# Nanobody design against a DUF4224 protein

The target was a DUF4224 domain-containing protein from the Brucella/Ochrobactrum group.

Target sequence: MNSAPQPALIDPRELTPTERKLLREVATYKFYRRRNGWAIPGQGSKVSLRSVDNLSRKHLISDRSECLRLTGVGQMVLAVMQERERAKTERKAAQ

Starting nanobody, numbered sequentially rather than by an antibody scheme: QVQLVESGGGLVQAGGSLRLSCAASGSTISRYILGWYRQAPGKQRDFLAVILRSGNTFYADSVKGRFTISRDNAKNTAYLQMNSLKVEDTAVYYCAAVRVGRTISEYWGQGTQVTVSS

All structures and binding effects described here were computed, and none was measured in an experiment.

## CDR3 and CDR2 along the target helix

The first candidate made two CDR3 replacements, G to H at position 101 and I to A at position 104, and was predicted to diminish binding greatly. The binder's I104 had rested against target D11 and V80, while G101 had grazed target R84. Alanine removes much of that nonpolar surface and histidine restricts a flexible backbone, but the complex could not be modeled reliably, so either explanation remained a guess. The starting design stayed as the baseline, the best so far.

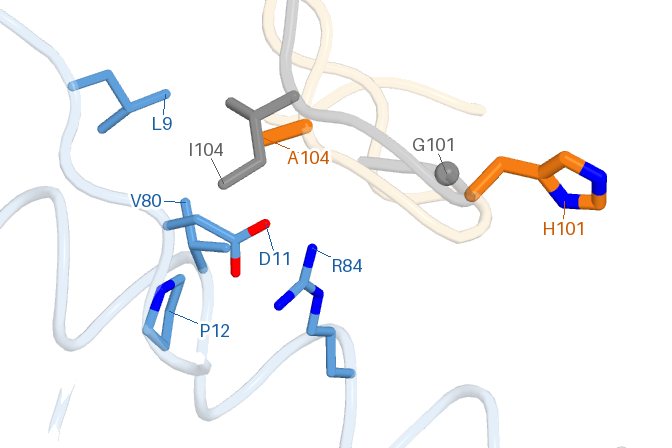
I to A at position 104 and G to H at position 101 near target D11, V80 and R84, with old side chains gray, new ones orange and target residues blue. Only one of the repeated predictions is pictured each time, with dashes for its possible hydrogen bonds; the description keeps to bonds found in a majority of the models.

Changing F to S at position 58, in CDR2, was predicted to boost binding. The phenylalanine ring had lain against target Q82, whereas serine only brushed target Q75. Elsewhere, binder I33 gained contact with target M76, and binder R45 lost its hydrogen bond to the backbone of target P5. Removing the ring may have let the nanobody settle differently against the helix. S58 entered the baseline.

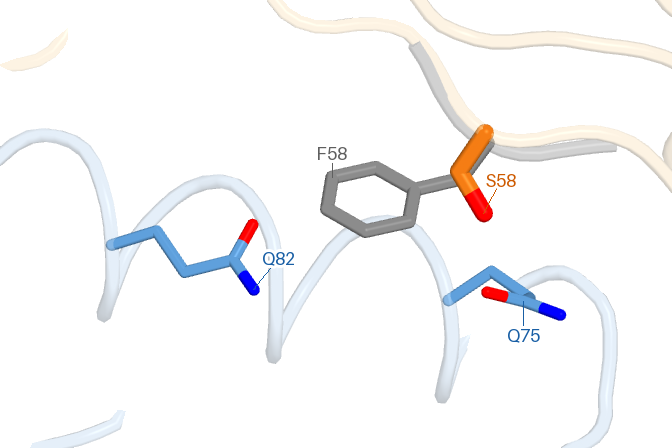
F to S at position 58, with target Q75 and Q82.

Also in CDR2, N to D at position 56 left predicted binding about the same. Neither side chain held a steady contact with the target, so the added negative charge apparently had no partner. N56 was retained.

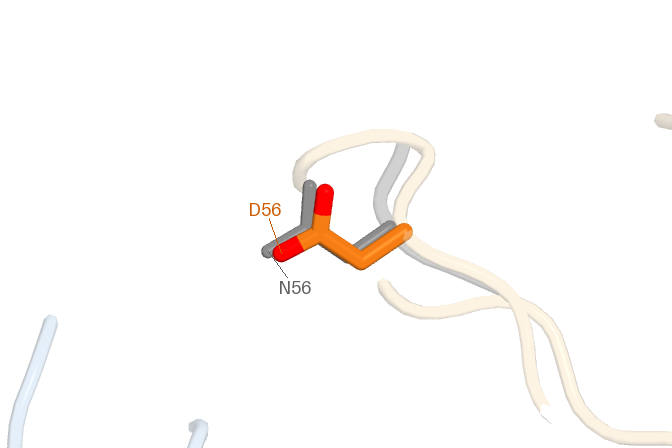
N to D at position 56, with no target residue close enough to draw.

The next candidate combined L to V at position 52, R to Y at position 53 and S to D at position 54 in CDR2 with I to T at position 104. It was predicted to diminish binding sharply and was dropped. In the baseline, L52 had covered target A79 and Q82, R53 had formed a salt bridge with target E83, and S54 had skimmed target R86. I104 had lain against target L9, D11 and V80. No dependable arrangement emerged for the new complex. Lost nonpolar packing and the lost charge pair were both plausible causes.

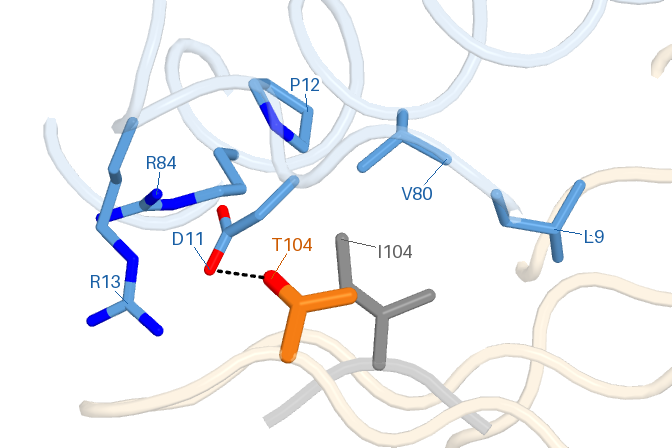
I to T at position 104, with target L9, D11 and V80.

## The helix face from M76 to R86 and the L9 loop

Pairing I to L at position 33, in CDR1, with V to I at position 50, in CDR2, made little difference to predicted binding. L33 kept the contacts with target A79, V80 and E83 but lost the one with M76. I50 still met target M76 and also reached A79. This largely nonpolar patch seemed to accept similar aliphatic shapes, and the baseline stood.

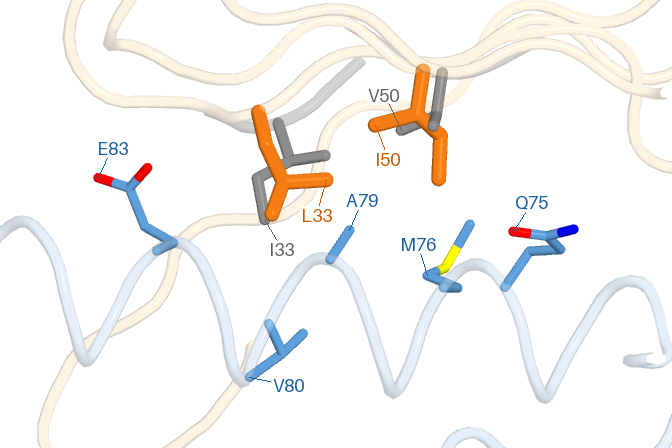
I to L at position 33 and V to I at position 50, with target M76, A79, V80 and E83.

R to T at position 53 then came with three CDR3 replacements: V to E at position 100, I to L at position 104 and E to L at position 106. Together they were predicted to boost binding, and all four joined the baseline.

R53 had paired with target E83, but it had also held a positive charge near target R86. T53 avoided that repulsion and hydrogen bonded to target E83 through both backbone and side chain. E100 exchanged valine's packing against target V80, E83 and R84 for a salt bridge to R84. L104 kept isoleucine's neighbors and added a backbone-to-backbone hydrogen bond with target L9. At position 106, a glutamate against target L9 gave way to a leucine against target M76, a nonpolar match. The nanobody also shifted, with its F47 leaving target G72 and its R102 losing a backbone hydrogen bond to target R13. The gain could not be assigned to any one replacement.

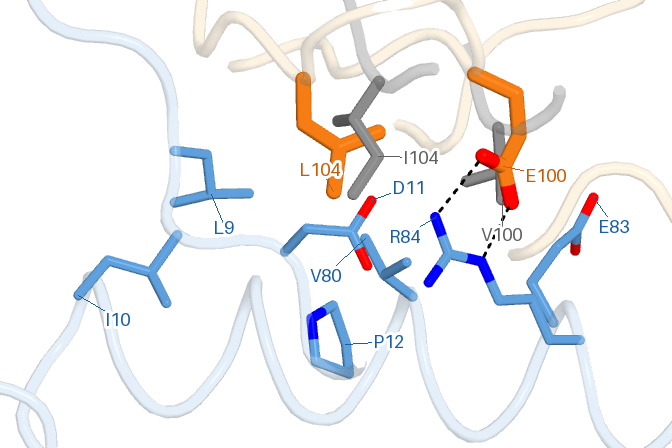
I to L at position 104 and V to E at position 100, with target L9, D11, V80 and R84.

With S to M at position 54, predicted binding held level. Serine had made glancing contact with target E83 and R86, and methionine did no more with R86 and E90. Binder N56 gained a hydrogen bond to target R86, but these charged surroundings probably offered methionine little to pack against. The replacement was not kept.

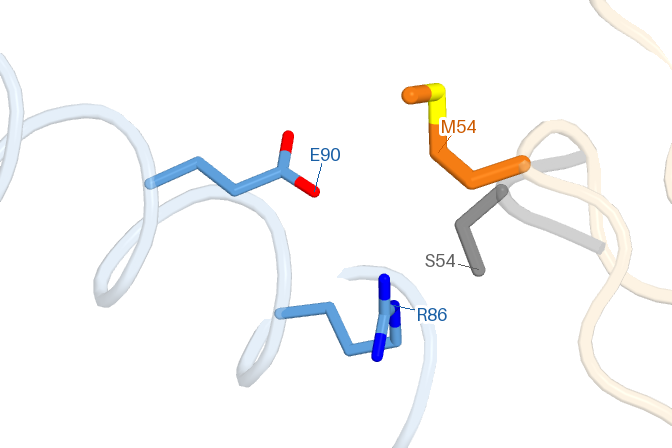
S to M at position 54, with target R86 and E90.

Another candidate carried L to Y at position 52, T to K at position 53, S to Y at position 54 and L to F at position 106. The set was predicted to diminish binding greatly and was discarded. Y52 stayed against target A79 and E83 and traded packing on Q82 for a hydrogen bond. Y54 leaned on target R86, and F106 reached target L9 as well as M76. K53, however, lost threonine's side-chain hydrogen bond to target E83. That loss or the added bulk may have mattered, although the contacts did not explain so large a drop.

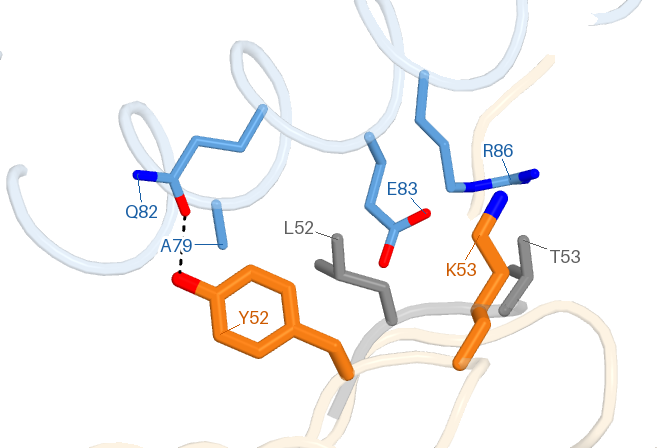
L to Y at position 52 and T to K at position 53, with target A79, Q82, E83 and R86.

T to H at position 53, N to D at position 56, L to I at position 104 and S to M at position 105 were jointly predicted to diminish binding. H53 preserved the hydrogen bonds to target E83, and D56 added a salt bridge to the existing packing on target R86. M105 brushed target P7 where serine had brushed L9. The visible losses lay in CDR3: I104 lacked the backbone bond to target L9, and L106 came away from target M76. These may have outweighed the new charge pair. The baseline was unchanged.

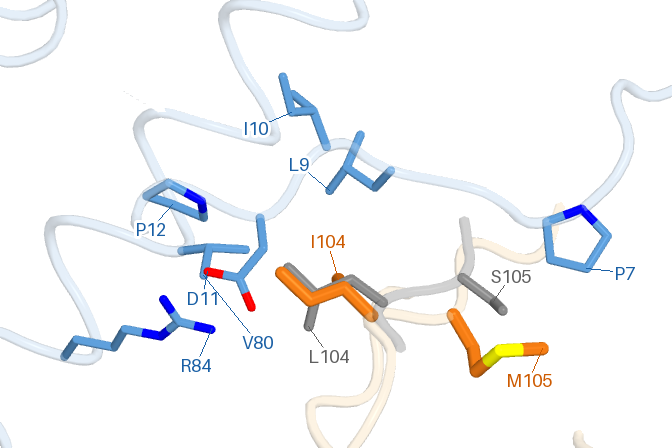
L to I at position 104 and S to M at position 105, with target P7, L9, D11 and V80.

## The rim near R86 and the N-terminal loop

Two replacements, S to K at position 54 and S to Y at position 105, were predicted to boost binding, and both were carried forward. K54 lightly touched target R86 and E90 instead of E83 and R86, while Y105 skimmed target Q6 and A8 instead of L9. Lysine might have felt some attraction to target E90, but such faint contacts did not explain the gain or reveal which replacement supplied it.

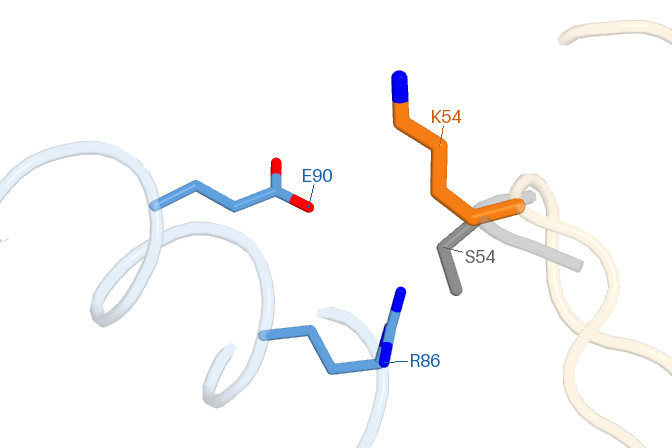
S to K at position 54, with target R86 and E90.

On this baseline, N to D at position 56 had no appreciable effect on predicted binding. Asparagine already lay against target R86 and hydrogen bonded to it, and aspartate substituted a salt bridge. A charged group pays more to shed water, which may have made the exchange an even one. N56 stayed.

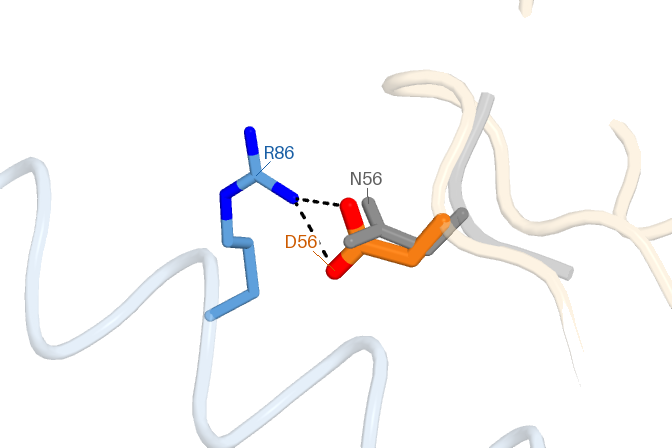
N to D at position 56, with target R86.

Predicted binding scarcely moved after Y to H at position 105 and L to I at position 106. H105 sat more closely against target A8 than tyrosine had, and I106 kept target M76 while adding L9. Binder L52 also picked up target E83. The extra contact brought no evident benefit, and neither replacement was adopted.

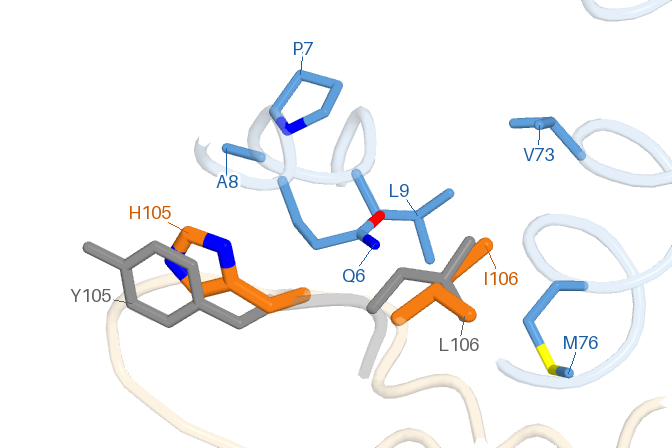
L to I at position 106 and Y to H at position 105, with target A8, L9 and M76.

## CDR3 between L9 and M76

A broader candidate introduced V to W at position 50, E to D at position 100, Y to N at position 105 and L to E at position 106. It was predicted to leave binding roughly unchanged. Valine had only grazed target M76 and A79, but W50 pressed against target A79 and Q82 and hydrogen bonded to the backbone of Q75. D100 preserved the salt bridge to target R84, N105 had no lasting contact, and E106 faced target L9 instead of M76. The nanobody shifted, and L104 lost its backbone bond to target L9. Gains around the tryptophan may have offset losses in CDR3. The baseline remained in place.

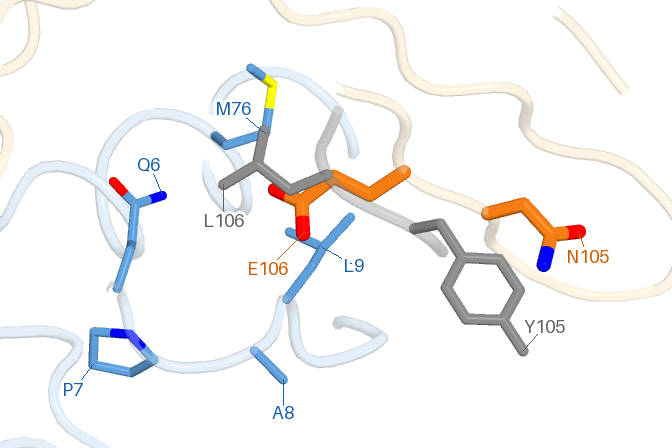
L to E at position 106 and Y to N at position 105, with target Q6, A8, L9 and M76.

Combining T to I at position 53, N to D at position 56, L to Y at position 104 and L to E at position 106 was predicted to diminish binding severely. No trustworthy placement was found, so only the old contacts offered clues. Isoleucine lacks the hydroxyl that T53 had offered target E83, tyrosine may have been too large for leucine's place among target L9, D11 and V80, and glutamate removed a nonpolar partner of target M76. D56, facing target R86, had been neutral alone and was the least likely cause. None was kept.

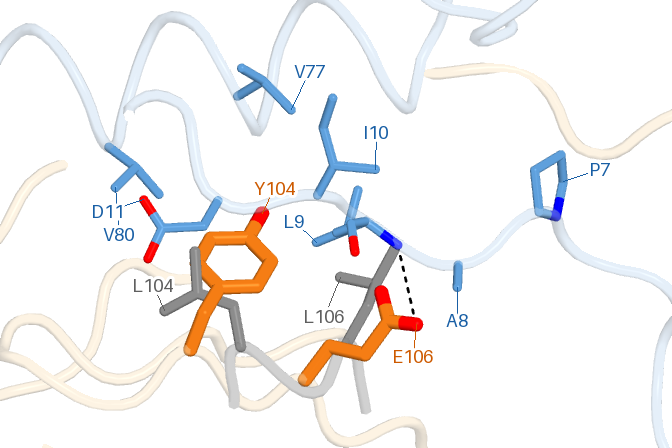
L to Y at position 104 and L to E at position 106, with target L9, D11 and V80.

G to S at position 101 with Y to N at position 105 gave about the same predicted binding, and the baseline stood. Glycine's faint touch on target R13 disappeared, while N105 skimmed target Q6 and A8 much as tyrosine had. This suggested that an aromatic ring was not essential at position 105.

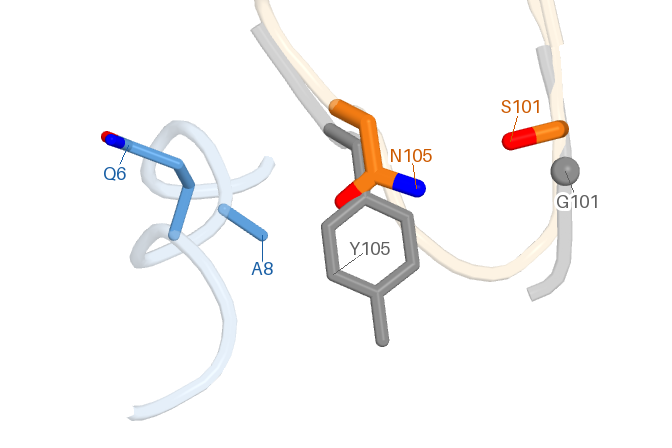
Y to N at position 105 and G to S at position 101, with target Q6 and A8.

The following candidate made L to I at position 104 and L to E at position 106, a pair predicted to diminish binding greatly. I104 still met target L9 and D11 but lost both the contact with V80 and the backbone bond to L9. E106 left target M76 and hardly reached L9. The nanobody shifted, bringing its E100 against target V80 and its W108 against target Q6, evidently without compensating. Because both replacements restored starting residues, the result supported the value of the leucines as a pair, though it did not separate them. Both leucines stayed.

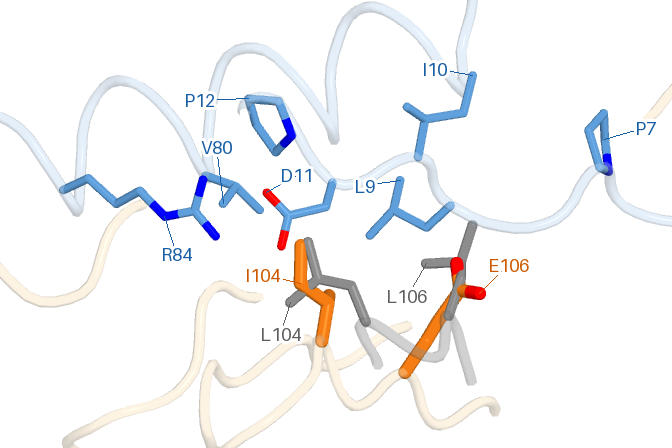
L to I at position 104 and L to E at position 106, with target L9, D11 and V80.

## The flanks of CDR2 and CDR1

Changing S to M at position 58 was predicted neither to boost nor to diminish binding noticeably. Serine had only just reached target Q82, whereas methionine lay against A79 and Q82, and binder V50 gained packing on target M76. Filling this space seemed optional, and S58 was retained.

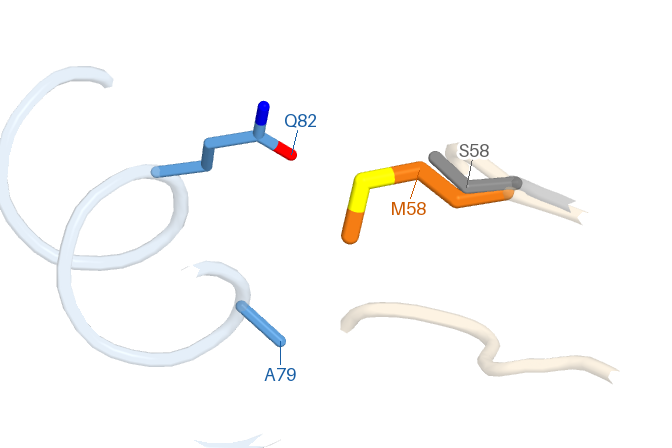
S to M at position 58, with target A79 and Q82.

In CDR1, R to D at position 31 left predicted binding essentially where it was. Neither residue engaged the target consistently, which probably explained why even a charge reversal was tolerated. R31 remained.

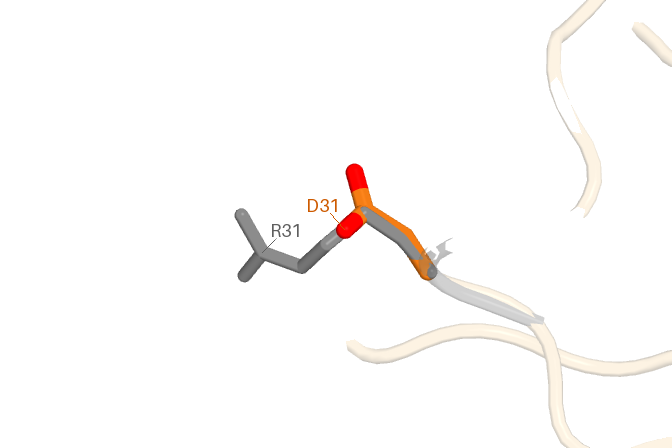
R to D at position 31, with no target residue near enough to draw.

## The whole interface

The best design overall carried T53, K54, S58, E100, L104, Y105 and L106. Together these replacements were predicted to boost binding greatly over the start, and the interface was modeled with confidence.

Final sequence: QVQLVESGGGLVQAGGSLRLSCAASGSTISRYILGWYRQAPGKQRDFLAVILTKGNTSYADSVKGRFTISRDNAKNTAYLQMNSLKVEDTAVYYCAAVREGRTLYLYWGQGTQVTVSS

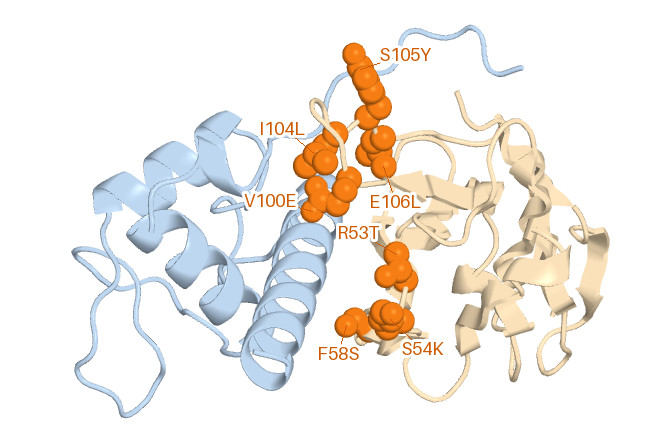
The whole final complex, with the target pale blue, the binder pale orange and side chains that differ from the start as orange spheres.

The predictions favored a binder that covered target L9, M76, A79 and V80 with aliphatic side chains, supplied by I33, L52, V98, L104 and L106. The leucine pair in CDR3 had the most direct support, with L104 also bonding backbone to backbone with target L9. Aromatic binder residues bordered this patch: Y37 on target G72 and M76, F47 on target Q75, and Y107 on target Q6.

Along the charged part of the helix, the models favored polar partners: a small hydrogen-bonding residue at position 53 for target E83, an acid at position 100 for target R84, and asparagine or aspartate at position 56 for target R86. The choices at positions 53 and 100 were only tested in combinations, and K54 and Y105 helped as a pair for unclear reasons. At position 58, serine was preferred to phenylalanine, and methionine was tolerated.

The predictions argued most clearly against giving up both CDR3 leucines. Every candidate that put something other than leucine into position 104 fared worse, as did the one that crowded positions 52 to 54 with large side chains, though all carried other changes too. Extra contacts or a new salt bridge did not in themselves mean better predicted binding.